# Editing a minibinder against the twitching motility protein PilT

Target, PilT from Gammaproteobacteria: MDVTRYLSYMVEKDASDIFFAANAPVLLRVNNETRPINPDTILDAQDVKDMAYSLLTEQLIERFEKELELNAGISVDDIGRFRVSLLKQRKQVSAVIRLIHSEPPTVEELHLPSILKTLAEERRGLILVAGATASGKSSTLAAMLNHRNESSHGHILTIEDPIEYLHSYKKCIVNQRELGVDTHSYAEALKNAVRDAPDVILIGEIRDQVTMQNAITFAETGHLCLATIHASNAIETLDRAVNFFPEAYHHQVLMDLSRNLNAIICQRLIRGEKSLWPAIELIQNSPYIQELIQKGEFDQIREAISRRTQDKDKAITFDNSLISLYLDGRITKEEAIASADSKHNMAVQLRLLDERGNHRSV

Starting binder: SPWYKPVFAPFKQLVENEGLQKILDELEEKFEKGIFRQEGYERLTARAEEIFEEFDISIFSKQVMEKALGMYKYEVRKAQ

All structures and outcomes here came from computational prediction rather than measurement, and real binding may differ.

## Step 1: V7P

The first edit put proline in place of V7, which lay in the binder's first helix against the target's P25 and L27. There was reason to expect that V7P made binding much weaker. The variant had no reliable placement on PilT, so the starting design remained the incumbent. Proline probably disturbed both the helix and the valine's nonpolar fit.

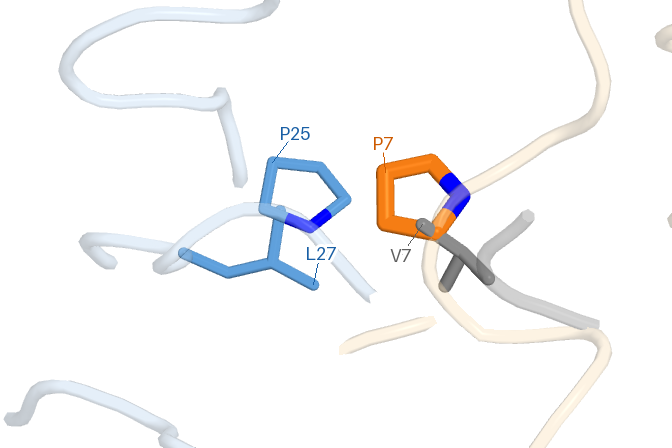
V7P beside the target's P25 and L27, with the old side chain gray, the new one orange and target residues blue. Each close-up shows one of several predicted models, with close polar atoms joined by dashes; the text goes by what most predictions agree on, which may be fewer bonds.

## Step 2: Q13N

This edit shortened Q13, a first-helix residue that made a backbone hydrogen bond to the target's Q89. For Q13N, predicted binding was about steady, and the incumbent stayed. Asparagine made the same bond, which presumably depended little on side-chain length.

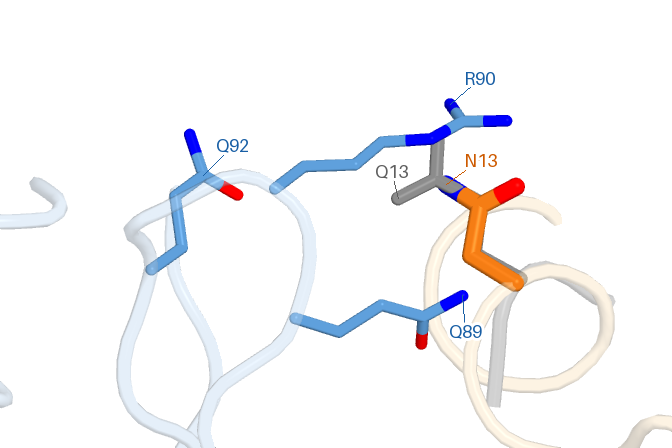
Q13N with the target's Q89, R90 and Q92.

## Step 3: Y74N

Y74, in the binder's fourth helix, rested on the target's E33 and R35 and was changed to asparagine. Once Y74N was introduced, the modelled interaction weakened sharply. No convincing complex emerged, and the edit was dropped. A broad ring can cover the aliphatic stems of charged residues, a job for which asparagine was probably too small and polar.

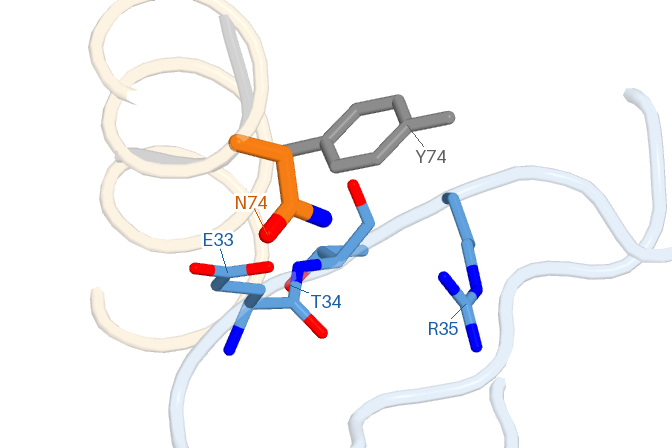
Y74N with the target's E33, T34 and R35.

## Step 4: Y4W

Tryptophan replaced Y4, which sat in the binder's N-terminal loop and had no consistent contact with PilT. There was reason to expect that Y4W made binding stronger, and the variant became the incumbent. W4 made no consistent contact either, and the binder's E53 lost a hydrogen bond to the target's H230. The contacts did not explain the gain.

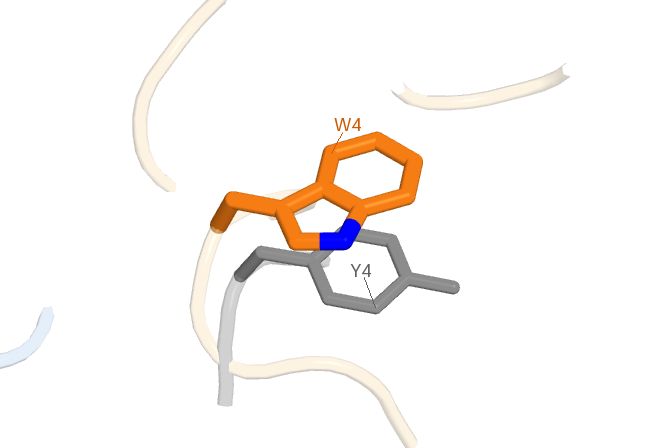
Y4W, with no target residue near enough to be drawn.

## Step 5: F60P

Proline was next tried at F60, whose ring reached from the fourth helix onto the target's strand residues S85, L86, L87, S94 and V96. For F60P, predicted binding was far lower, and the incumbent was kept. The binder no longer docked with any certainty. The edit removed a large hydrophobic surface and restricted the backbone, and either could have been responsible.

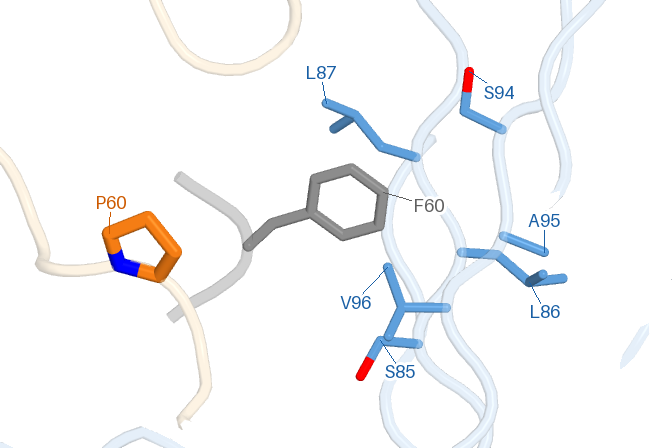
F60P with the target's S85 to L87 and S94 to V96.

## Step 6: W3E

The binder's loop residue W3, which lay across the target's L27, P36 and P39, became glutamate. Once W3E was introduced, the computed interaction weakened greatly. The variant lacked a dependable binding position and was set aside. Leucine and proline side chains suit an indole ring but offer nothing to a carboxylate, which likely explained the loss.

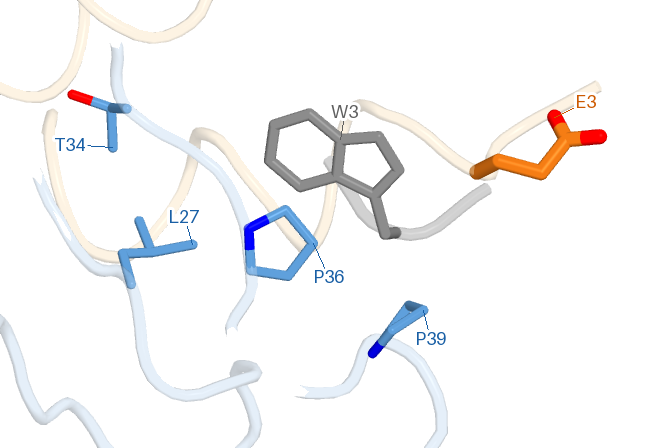
W3E with the target's L27, T34, P36 and P39.

## Step 7: V7E

Glutamate replaced the binder's V7, still in contact with the target's P25 and L27. There was reason to expect that V7E made binding far weaker. Its placement on PilT was uncertain, and valine was retained. Glutamate is comfortable in helices, so this result pointed beyond backbone geometry to a need for nonpolar packing.

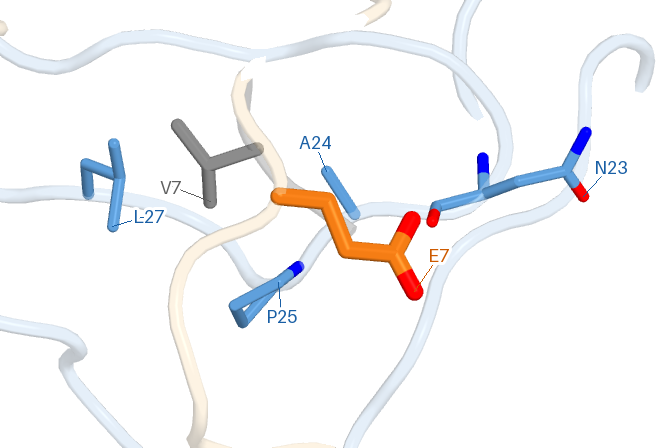
V7E with the target's N23, A24, P25 and L27.

## Step 8: K67H

Histidine replaced K67 in the fourth helix. The lysine had touched the target's D17 and F19, with a salt bridge to D17 and a backbone hydrogen bond to T34, but its positive charge lay near the target's R29. For K67H, predicted binding was higher, and this variant, which also carried Y4W, became the incumbent.

H67 kept the backbone bond, added hydrogen bonds to the target's D17 and T34, and nestled against D17, I18, F19, L27, R29 and T34. The binder's E66 also gained packing against R29. A compact, largely neutral ring plausibly eased the repulsion from R29 while fitting the nonpolar surface better.

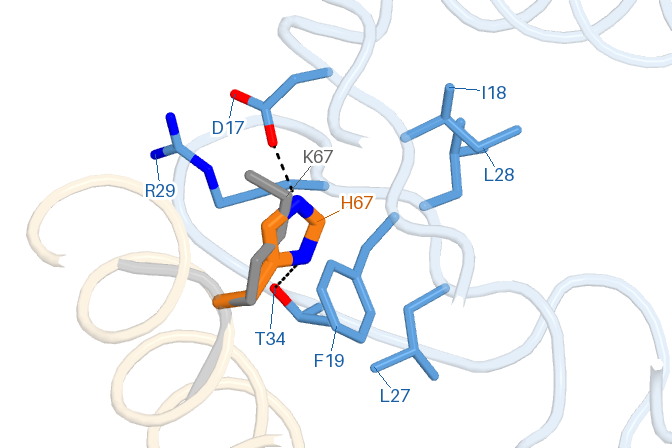
K67H with the target's D17 to F19, L27 to R29 and T34.

## Step 9: L14R

L14, in the first helix, touched the target's F19, L87 and S94 and was changed to arginine. Once L14R was introduced, the modelled interaction weakened, so leucine stayed.

R14 still met L87 and formed a hydrogen bond to S94, but it lost F19, and the binder's H67 lost its hydrogen bond to the target's D17. Elsewhere, the binder's E49 gained a hydrogen bond to the target's T133, and its K62 a salt bridge with the target's D161. These polar additions apparently could not repay the loss of hydrophobic packing.

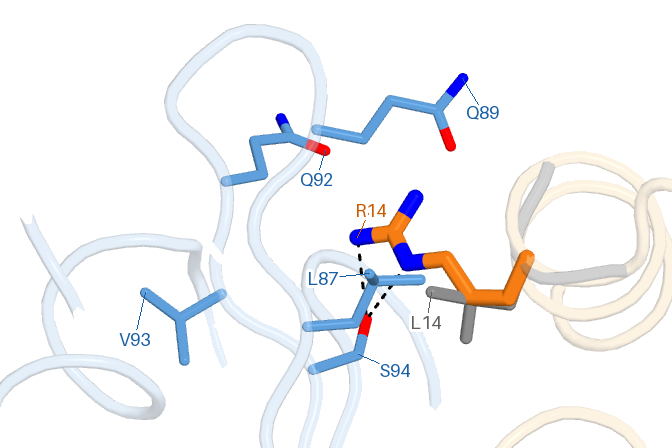
L14R with the target's L87, Q89, Q92, V93 and S94.

## Step 10: V7E

Glutamate was tried again at the binder's V7, against the target's P25 and L27, now with W4 and H67 present. There was reason to expect that V7E made binding much weaker here too, and the incumbent stood. This time the binder docked, with E7 touching the same residues, although its H67 lost a hydrogen bond to the target's T34. Holding a charge against a nonpolar patch probably cost too much in shed water.

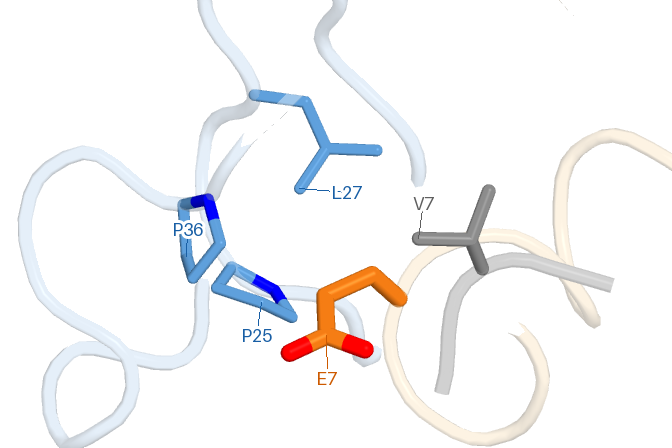
V7E with the target's P25, L27 and P36.

## Step 11: P6I

Isoleucine replaced P6, a first-helix residue that only grazed the target's N23, A24 and P25. For P6I, predicted binding was essentially steady, and the edit was not carried forward. I6 settled against A24, while the binder's L14 lost contact with the target's L87. The changes may have cancelled, or this edge position may simply have mattered little.

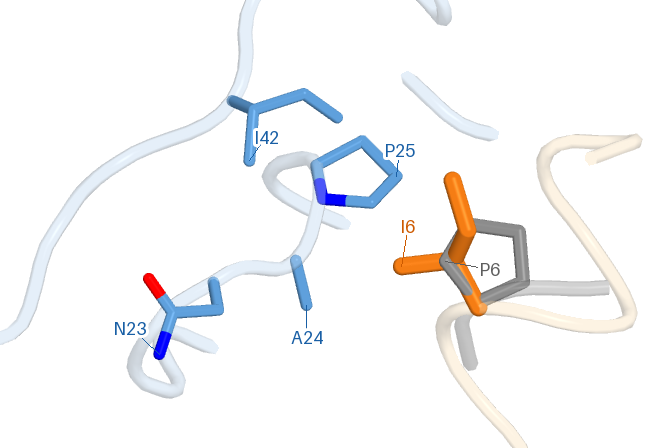
P6I with the target's N23, A24, P25 and I42.

## Step 12: E66P

Proline replaced E66 in the fourth helix. The glutamate had leaned on the target's R29 and formed salt bridges with R29 and R98, though it also lay near the target's acidic D17. Once E66P was introduced, the computed interaction weakened drastically. No trustworthy arrangement was found, and the incumbent remained. The lost salt bridges and a distorted helix were both likely causes, which this edit could not separate.

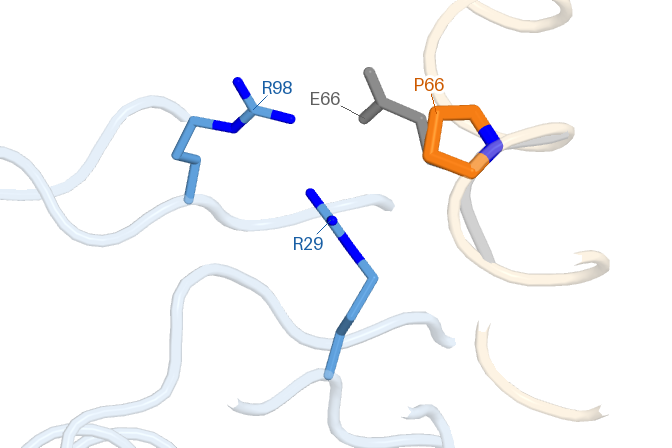
E66P with the target's R29 and R98.

## Step 13: F60S

Serine replaced the binder's F60, which covered the target's S85 to L87 and S94 to V96. There was reason to expect that F60S made binding far weaker. The variant had no well-defined position on PilT and was discarded. Serine lacks proline's backbone restrictions, so the two results together suggested that the large hydrophobic side chain itself was needed.

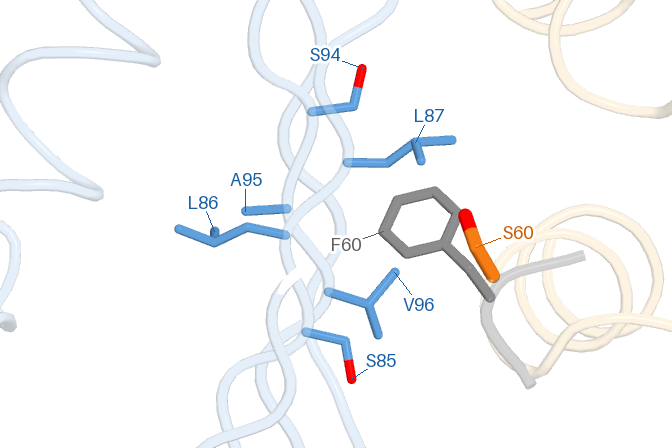
F60S with the target's S85 to L87 and S94 to V96.

## Step 14: E49A

E49, in the binder's third helix, had no persistent target contact in the incumbent and was trimmed to alanine. For E49A, predicted binding was roughly unchanged, and the incumbent was kept. A49 likewise made no lasting contact, consistent with a position that contributed little to the interface.

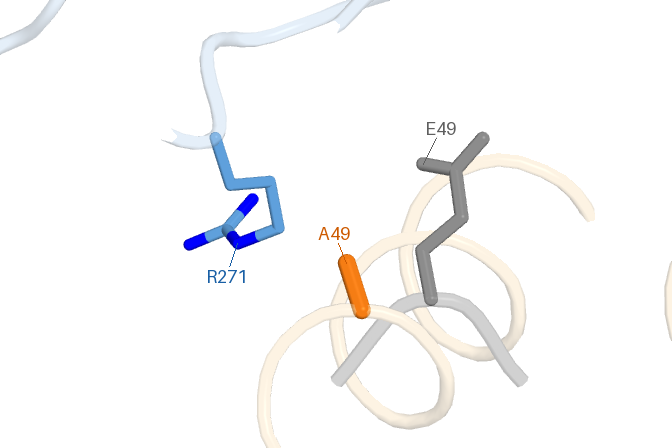
E49A with the target's R271.

## Step 15: Y74R

Arginine replaced the binder's Y74, which lay over the target's E33 and R35. Once Y74R was introduced, the modelled interaction weakened severely, so tyrosine stayed. R74 touched both residues but gained no salt bridge with E33, and the contacts alone did not account for the drop. Taken with Y74N, the result suggested that the aromatic ring mattered more than simply reaching these neighbors.

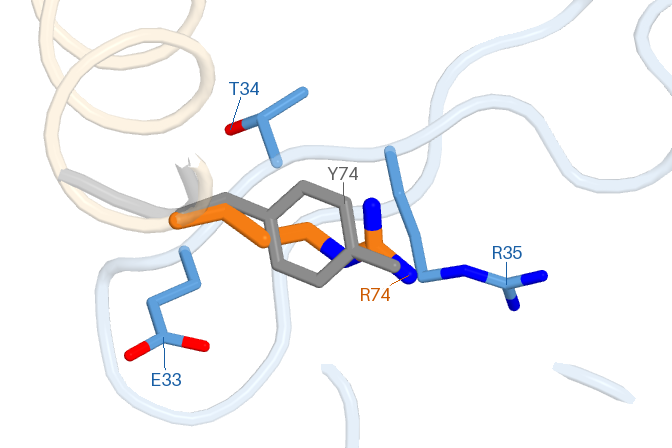
Y74R with the target's E33, T34 and R35.

## Step 16: H67V

Valine replaced the binder's H67, which hydrogen-bonded to the target's D17 and T34 and also touched I18, F19, L27 and R29. There was reason to expect that H67V made binding neither appreciably stronger nor weaker, and histidine was retained.

V67 kept only the packing on F19 and L27 and the backbone bond to T34, and the binder's E66 lost its packing on R29. Farther away, the binder's E49 and K62 gained polar contacts with the target's T133 and D161, respectively, while its E53 approached the target's like-charged E205. Histidine's extra hydrogen bonds therefore seemed dispensable. Unlike lysine, both histidine and valine reached L27 and spared R29 a nearby positive charge, which may have been the real advantage.

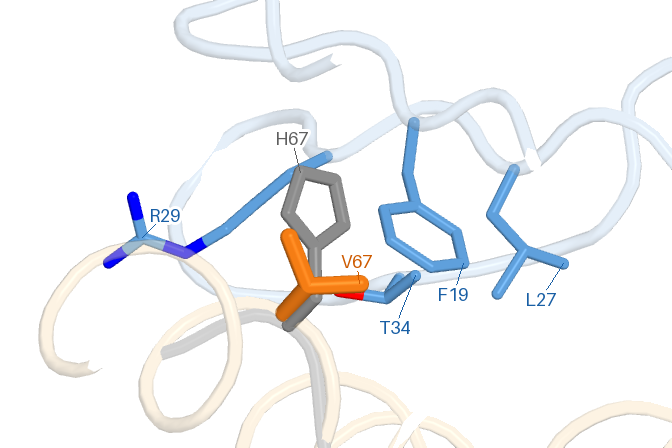
H67V with the target's F19, L27, R29 and T34.

## The final design

The best design overall carried Y4W and K67H and was predicted to bind far better than the starting one, with a confidently modelled interface.

Final binder: SPWWKPVFAPFKQLVENEGLQKILDELEEKFEKGIFRQEGYERLTARAEEIFEEFDISIFSKQVMEHALGMYKYEVRKAQ

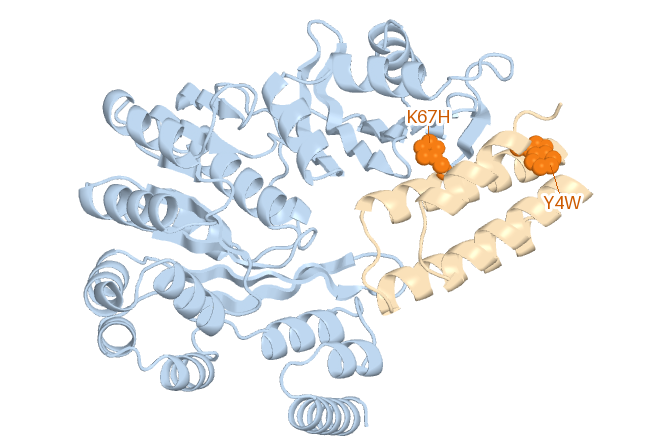
The final complex, with PilT pale blue, the binder pale orange and the Y4W and K67H side chains as orange spheres.

## What PilT wants from a binder

The predictions favored hydrophobic cover of the target's strands and adjoining loops. That meant tryptophan at binder position 3 over the target's L27, P36 and P39, valine at 7 against P25 and L27, and leucine at 14 against F19 and L87. The fourth helix supplied phenylalanine at 60 over the target's L87 and V96, and tyrosine at 74 across E33 and R35.

Near the target's R29, the predictions favored histidine or valine over lysine at binder position 67. Glutamate at 66 paired with the target's R29 and R98, although it was tested only against proline. Tryptophan was preferred to tyrosine at binder position 4 for no visible reason, while 6, 13 and 49 each tolerated the edit tried.

The edits to avoid, by these predictions, were charges at binder positions 3, 7 and 14, loss of the aromatic rings at 60 and 74, and new prolines at the helical contact positions 7, 60 and 66.